Editing a helical minibinder against ribosomal protein uS17

The starting design was an 88-residue minibinder that laid two helices against the strands and loops of small ribosomal subunit protein uS17 from a Deltaproteobacteria bacterium. All structures and outcomes here were computed, and none was confirmed by experiment.

Target sequence: MTDVQIEKRGHRRELMGVVIRNTMQKTVVVEVVRRVMHPEYKKYINVKKKYLVHDEKETAKTGDTISMIESRPISKLKKWRLKEVIKKGEVQ

Starting design: HHYEELAANAERQAIIAEFRAEMAENREEIAELQAILRRLKRAKRRVGPSDREAQRIIQEYIAEAEIEIDMNREEIDDLEDYIEALQQ

Folding the sequences together gives this model.
């Protein structure tokens, strides 16, 4: 008897991905990977999607694993903002 | 017997339909971004050439919109590749 999910993130989505570019001011490009199973071969296909993510404090670097949250418009064009750097990349 | 093949084919077609729905969402986003881009270019023309800060700020938004359009087009291409892989 657990009711904890009731008022959950139906209002805001949260995703996790890897920063693949950070060449724009206060903006990073993040790639999110999900798995889809091929029903006949029973193998997984990695499905990737890229997002523009607002990084106000410019804390994320290429290679970092980050979490991001859907936000109401910080910019009319950017629908996602950085929530947390989860794991720093080792590419240096 | 072909019952297992029919079920697997139905599931495969459902996954393909979901990918095609995602592609349709990308096309809608591109259309929205293109409308935003048109408004930004109009706004840039209304700003006097001597207001360099406003010109630069609007140009940054234009560049961002163009990048988002390109990212949506890349995703459509990727989804087409995923569908092709499922149809082998």
């Amino acid at each position: 008897m657990t009711d904890v999910q009731i008022e959950k993130r139906g209002h805001r989505r949260e995703l996790m991905g890897v920063v693949i570019r950070n060449t724009m001011q206060k903006t990073v490009v993040v790639e999110v990977v999900r798995r889809v199973m091929h029903p006949e071969y029973k193998k997984y296909i990695n499905v990737k999607k890229k997002y523009l993510v607002h990084d106000e404090k410019e804390t994320a670097k290429t290679g970092d694993t980050i979490s991001m949250i859907e936000s109401r418009p910080i910019s009319k064009l950017k629908k996602w903002r950085l929530k947390e750097v989860i794991k720093k990349g080792e590419v240096q | 017997h072909h019952y297992e093949e029919l079920a697997a084919n139905a599931e495969r077609q459902a996954i393909i339909a979901e990918f095609r729905a995602e592609m349709a969402e990308n096309r809608e986003e591109i259309a929205e971004l293109q409308a935003i881009l048109r408004r930004l270019k109009r706004a840039k023309r209304r700003v006097g050439p001597s207001d360099r800060e406003a010109q630069r700020i609007i140009q940054e938004y234009i560049a961002e919109a163009e990048i988002e359009i390109d990212m949506n087009r890349e995703e459509i291409d990727d989804l087409e590749d995923y569908i092709e892989a499922l149809q082998q």

On the binder's first helix, Glu11, Arg12, Ile15 and Phe19 covered a patch formed by target Val36, Pro39 and Val47. On the second, Ile67, Met71, Tyr82 and Leu86 ran from target Met24 and Leu52 along to Ile45 and His38. Salt bridges, mostly to basic target residues, accompanied this packing. Each trial edited the incumbent, the best design up to that point.

Trial 1. E60L with E74N was predicted to be harmful. Binder Glu60 had only grazed target Gln25, whereas Glu74 had formed a salt bridge with target Lys50. Losing that charge pair may have mattered, but the variant could not be placed reliably, so its contacts were unknown.

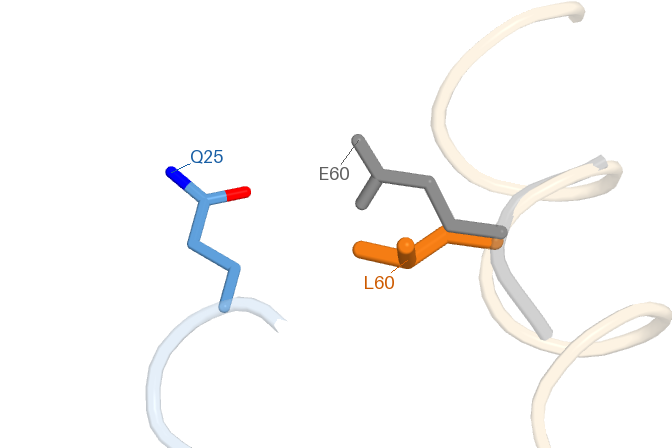
E60L beside target Gln25, overlaid on the earlier pose, with the old side chain gray, the new one orange and the target blue. Dashes in these pictures mark polar contacts in a single prediction; only those that persist from model to model count as bonds in the text.

Trial 2. E64D and A65V together were predicted to be very damaging. Binder Glu64 had rested against target Leu77 and Lys78, while Ala65 brushed the same leucine. No dependable pose emerged. Aspartate may have been too short to reach this loop, and the branched valine suits a helix less well than alanine.

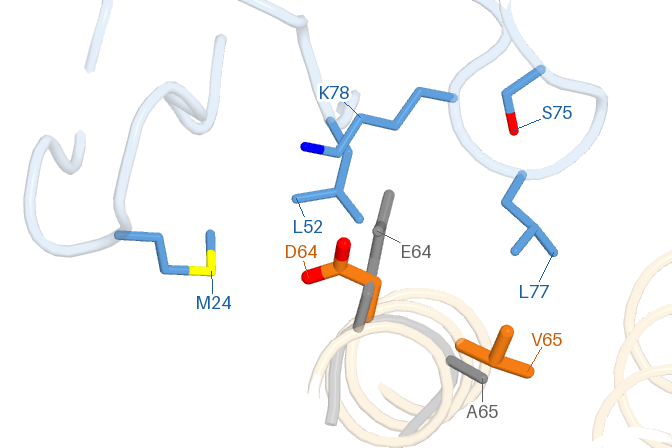
E64D and A65V near target Met24, Leu52, Leu77 and Lys78.

Trial 3. Combining E29D with L86N was predicted to be severely harmful. Binder Glu29 had paired with target Lys79, and binder Leu86 had nestled against target His38 and Ile45. The new arrangement was uncertain, but a shorter acid could strain the salt bridge, and polar asparagine would poorly replace leucine's hydrophobic surface.

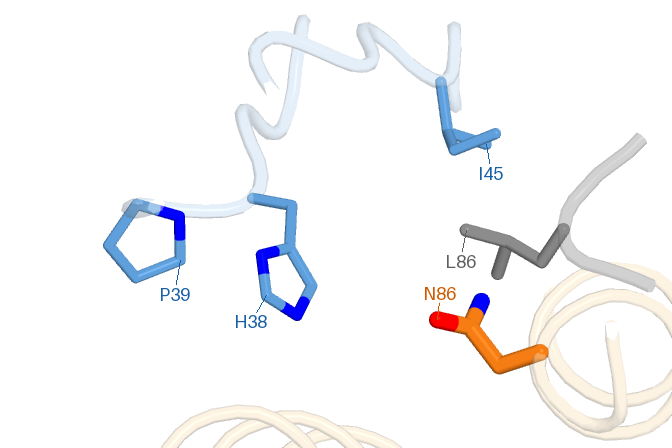
L86N beside target His38, Pro39 and Ile45.

Trial 4. The pair R12N and E64S was predicted to be damaging. Binder Arg12 had lain against target Pro39 and formed a salt bridge with neighboring Glu40. Both edits removed length and charge, so either could have given up useful contacts, though there was no trustworthy pose to check.

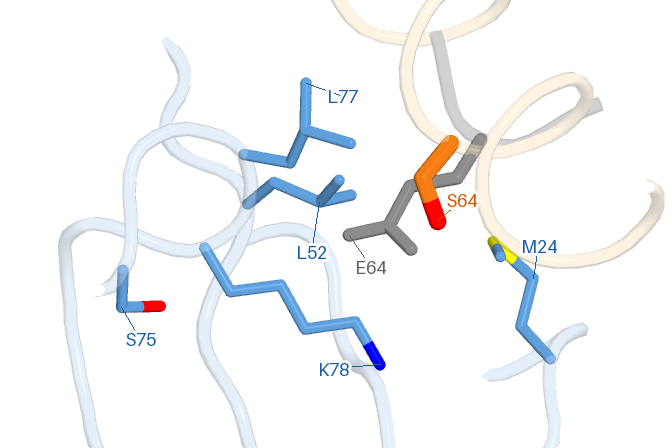
E64S near target Met24, Leu52, Leu77 and Lys78.

Trial 5. I67W plus M71Q was predicted to be highly damaging. Binder Ile67 had met target Met24, and binder Met71 had lain along target Lys50, Tyr51 and Leu52. The variant's placement was unresolved. Tryptophan may have crowded this largely nonpolar patch, or glutamine may have been too polar for it.

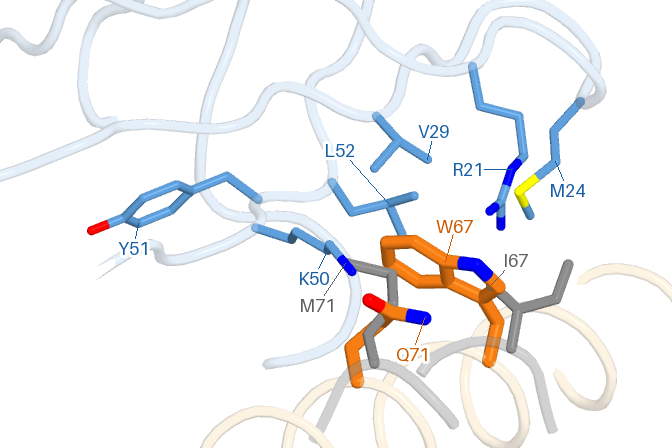
I67W and M71Q with target Met24, Lys50, Tyr51 and Leu52.

Trial 6. When M71E accompanied L86N, the result was predicted to be very harmful. Two hydrophobic binder residues that had covered target strands became charged or polar, and no reliable pose remained. Stripping water from such groups is costly, a plausible explanation at either position.

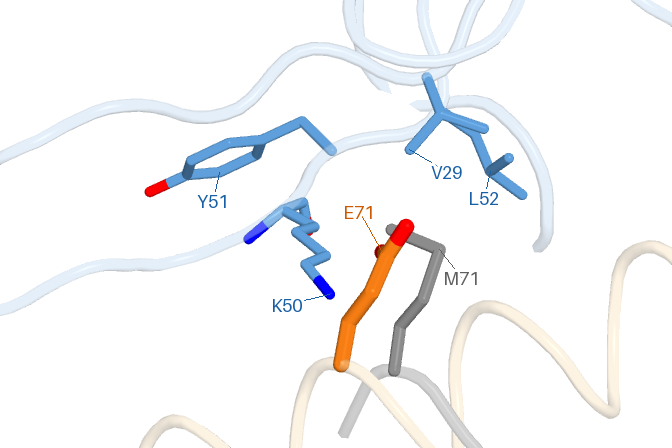
M71E with target Val29, Lys50, Tyr51 and Leu52.

Trial 7. E68D and Y82F were jointly predicted to be harmful. Binder Glu68 had touched target Leu52. Binder Tyr82 had covered target Ile45 and Val47 and hydrogen-bonded to the target backbone at Asn46 and Lys48. Phenylalanine lacks the hydroxyl for such bonds, a possible cause, although the new pose was uncertain.

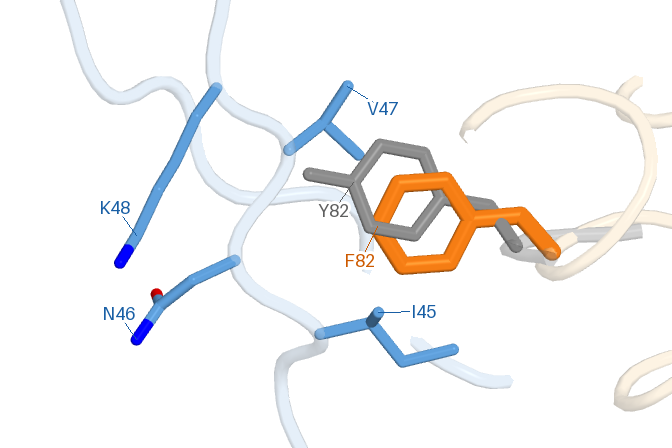
Y82F beside target Ile45, Asn46, Val47 and Lys48.

Trial 8. E32H with E64D was predicted to be damaging. Binder Glu32 had scarcely reached target Lys79, and the variant could not be positioned with confidence. Every pair that shortened binder residue 64 had fared poorly, suggesting that reach mattered there.

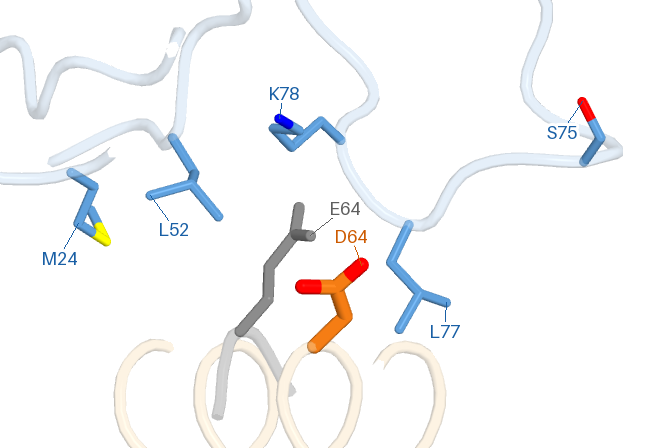
E64D near target Met24, Leu52, Leu77 and Lys78.

Trial 9. E22R plus L33F was predicted to be tolerated, with little net change. Binder residue 22 traded its salt bridge with target Arg34 for a like-charge approach to target Lys49, while binder Phe33 packed against target Leu77, which leucine had only skimmed. These effects may have cancelled, or both may have been small. The starting design remained the incumbent.

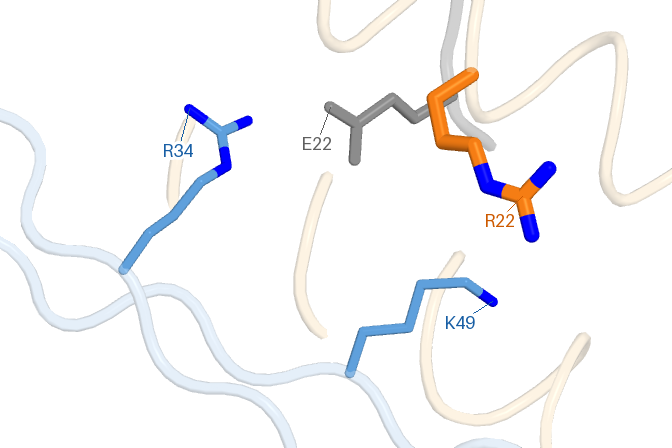
E22R with target Arg34 and Lys49.

Trial 10. E64R with E75N was predicted to be strongly advantageous, and both edits were carried forward. Binder residue 64 moved from target Leu77 and Lys78 to Met24 and Leu52, adding a hydrogen bond to target Thr27. Binder residue 75 gave up its salt bridge with target Lys49 but packed against that lysine and Lys50, hydrogen-bonding to the latter's backbone. Nearby, binder Glu74 switched from target Lys50 to Arg21, binder Asp78 paired with the freed lysine, and binder Tyr82 lost its bond to target Asn46. Arginine's reach and asparagine's amide may both have improved the fit, but neither was tested alone.

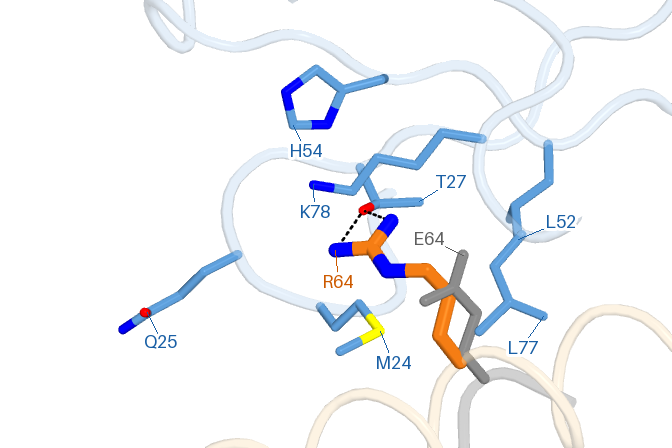
E64R among target Met24, Thr27, Leu52, Leu77 and Lys78.

Trial 11. Together, R12Q and E29P were predicted to be harmful. Binder Gln12 stayed against target Pro39, but the salt bridges to target Glu40 and Lys79 vanished, and binder Pro29 merely brushed target Leu77. Binder Glu32 gained packing on that leucine, while binder Ile67 left target Leu52. Lost charge pairs or proline's strain on the helix could explain the result.

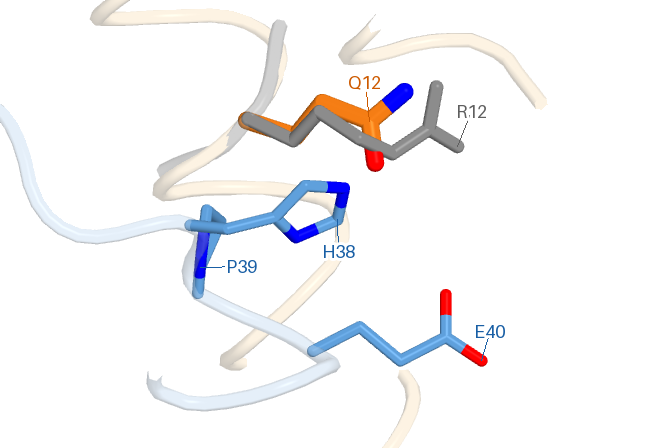
R12Q beside target His38, Pro39 and Glu40.

Trial 12. The pair Y61D and A63T was predicted to be helpful and became part of the incumbent. Binder Asp61 lay against target Leu77, as tyrosine had, and binder Thr63 just reached target Met24, where alanine had made no steady contact. Binder Arg64 also drew near the like-charged target Lys78. These contacts did not readily explain the gain.

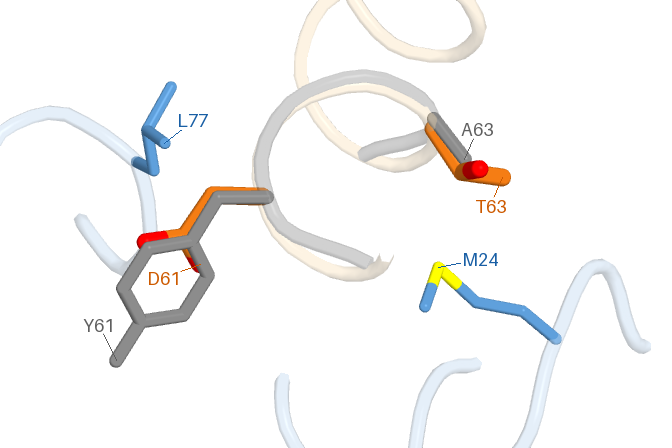
Y61D and A63T with target Met24 and Leu77.

Trial 13. E53R with I67Q was predicted to be severely damaging. Binder residue 53 had no steady contact before or after. Binder Ile67, however, had fitted against target Thr23, Met24 and Leu52, whereas glutamine held no lasting contact and the binder adopted another pose. Loss of a hydrophobic anchor seemed the likelier cause.

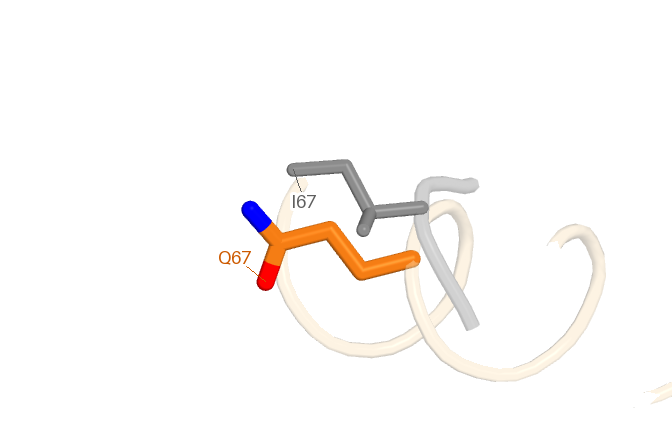
I67Q with the old binder overlaid on the new pose and no target residue close enough to draw.

Trial 14. Pairing I15M with I57R was predicted to be very harmful. Binder Met15 kept isoleucine's contact with target Val36 and added Pro39, while binder residue 57 made no steady contact in either form. The contacts left this large setback unexplained.

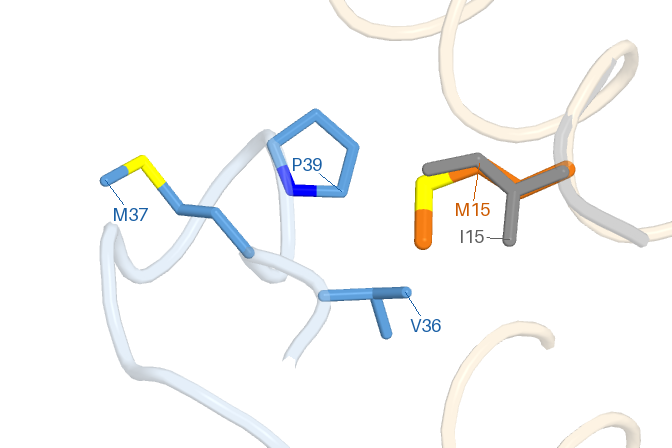
I15M beside target Val36, Met37 and Pro39.

Trial 15. E60V plus E68P was predicted to be highly damaging. The two binder glutamates had made only glancing contacts, the first with target Met24 and the second with target Leu52, Lys76, Leu77 and Lys79. In the altered pose, binder Val60 had no steady partner and Pro68 sat on target Val36. Proline, lacking a backbone amide hydrogen, may have distorted the second helix.

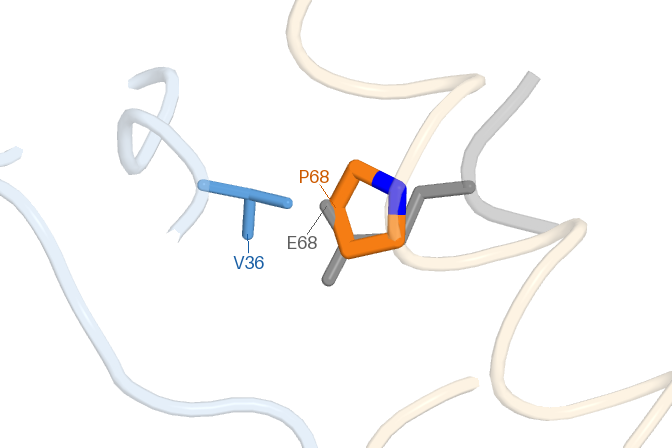
E68P with target Val36, the old binder overlaid on the new pose.

Trial 16. A8P and I67Q in combination were predicted to be severely harmful. Binder Ala8 had rested on target Pro39, but the pose changed and neither new residue kept a steady contact. The resemblance to trial 13 pointed toward the shared I67Q edit.

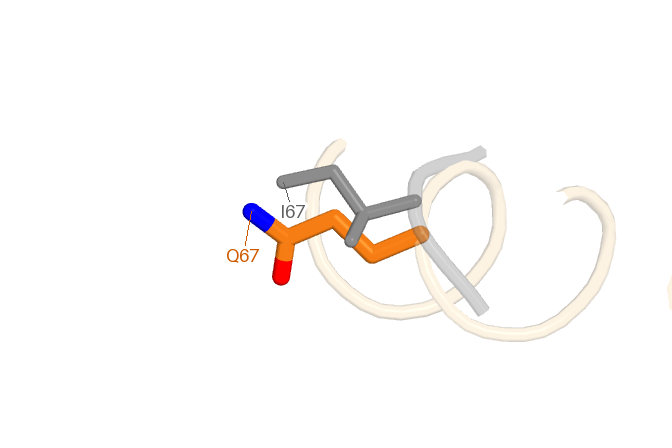
I67Q with the old binder superposed on the new pose and no target residue within drawing range.

Trial 17. A8P with I15M was predicted to be damaging. Binder Pro8 only grazed target Pro39 and Glu40, while binder Met15 again reached target Val36 and Pro39. Packing was lost between binder Arg12 and target Pro39 and between binder Leu86 and target Ile45, and binder Arg64 moved away from target Lys78. Proline may have unsettled the first helix, but the overall pose survived, further implicating I67Q in the previous rearrangement.

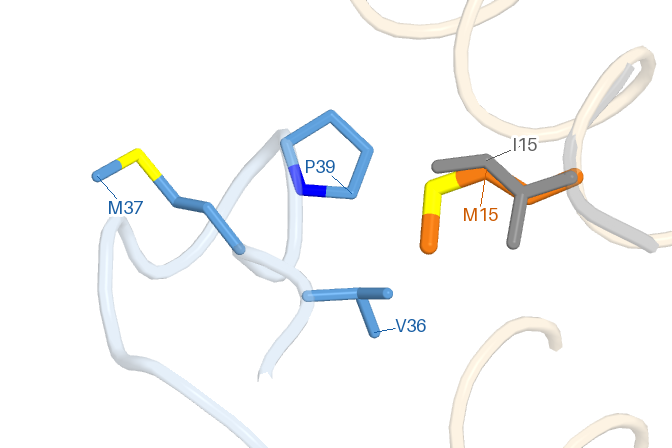
I15M with target Val36, Met37 and Pro39.

The best design came from trial 12 and carried Y61D, A63T, E64R and E75N. Together these were predicted to be strongly advantageous over the start, with a confidently modelled interface.

Final design: HHYEELAANAERQAIIAEFRAEMAENREEIAELQAILRRLKRAKRRVGPSDREAQRIIQEDITRAEIEIDMNRENIDDLEDYIEALQQ

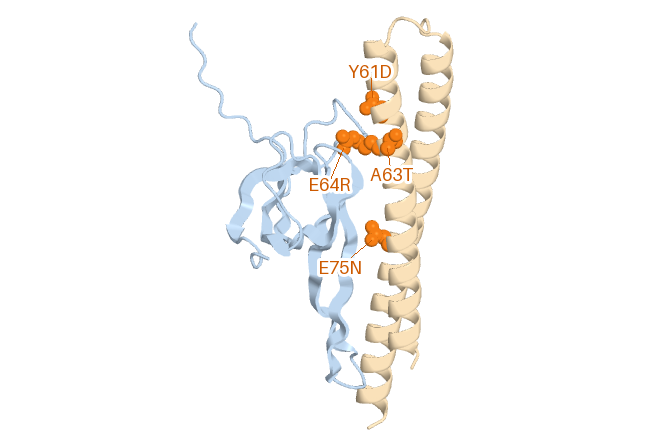
The final complex, with the target pale blue, the binder pale orange and side chains that differ from the start as orange spheres.

Because edits came in pairs, preferences at single positions remained inferences. The predictions favored a hydrophobic ridge on the binder's second helix: Ile67 and Met71 over target Met24, Tyr51 and Leu52, then Tyr82 and Leu86 over target Ile45, Val47 and His38. They also favored hydrogen bonds from the binder's long Arg64 to target Thr27, and from its Asn75 and Tyr82 to the target backbone, with acids at binder positions 74 and 78 facing target Arg21 and Lys50.

On the first helix, the favored design kept nonpolar Ala8, Ile15 and Phe19 against target Pro39, Val36 and Val47, while binder Arg12 and Glu29 paired with target Glu40 and Lys79. The predictions argued against polar replacements along the binder's ridge, a short side chain at its position 64, and proline within either helix.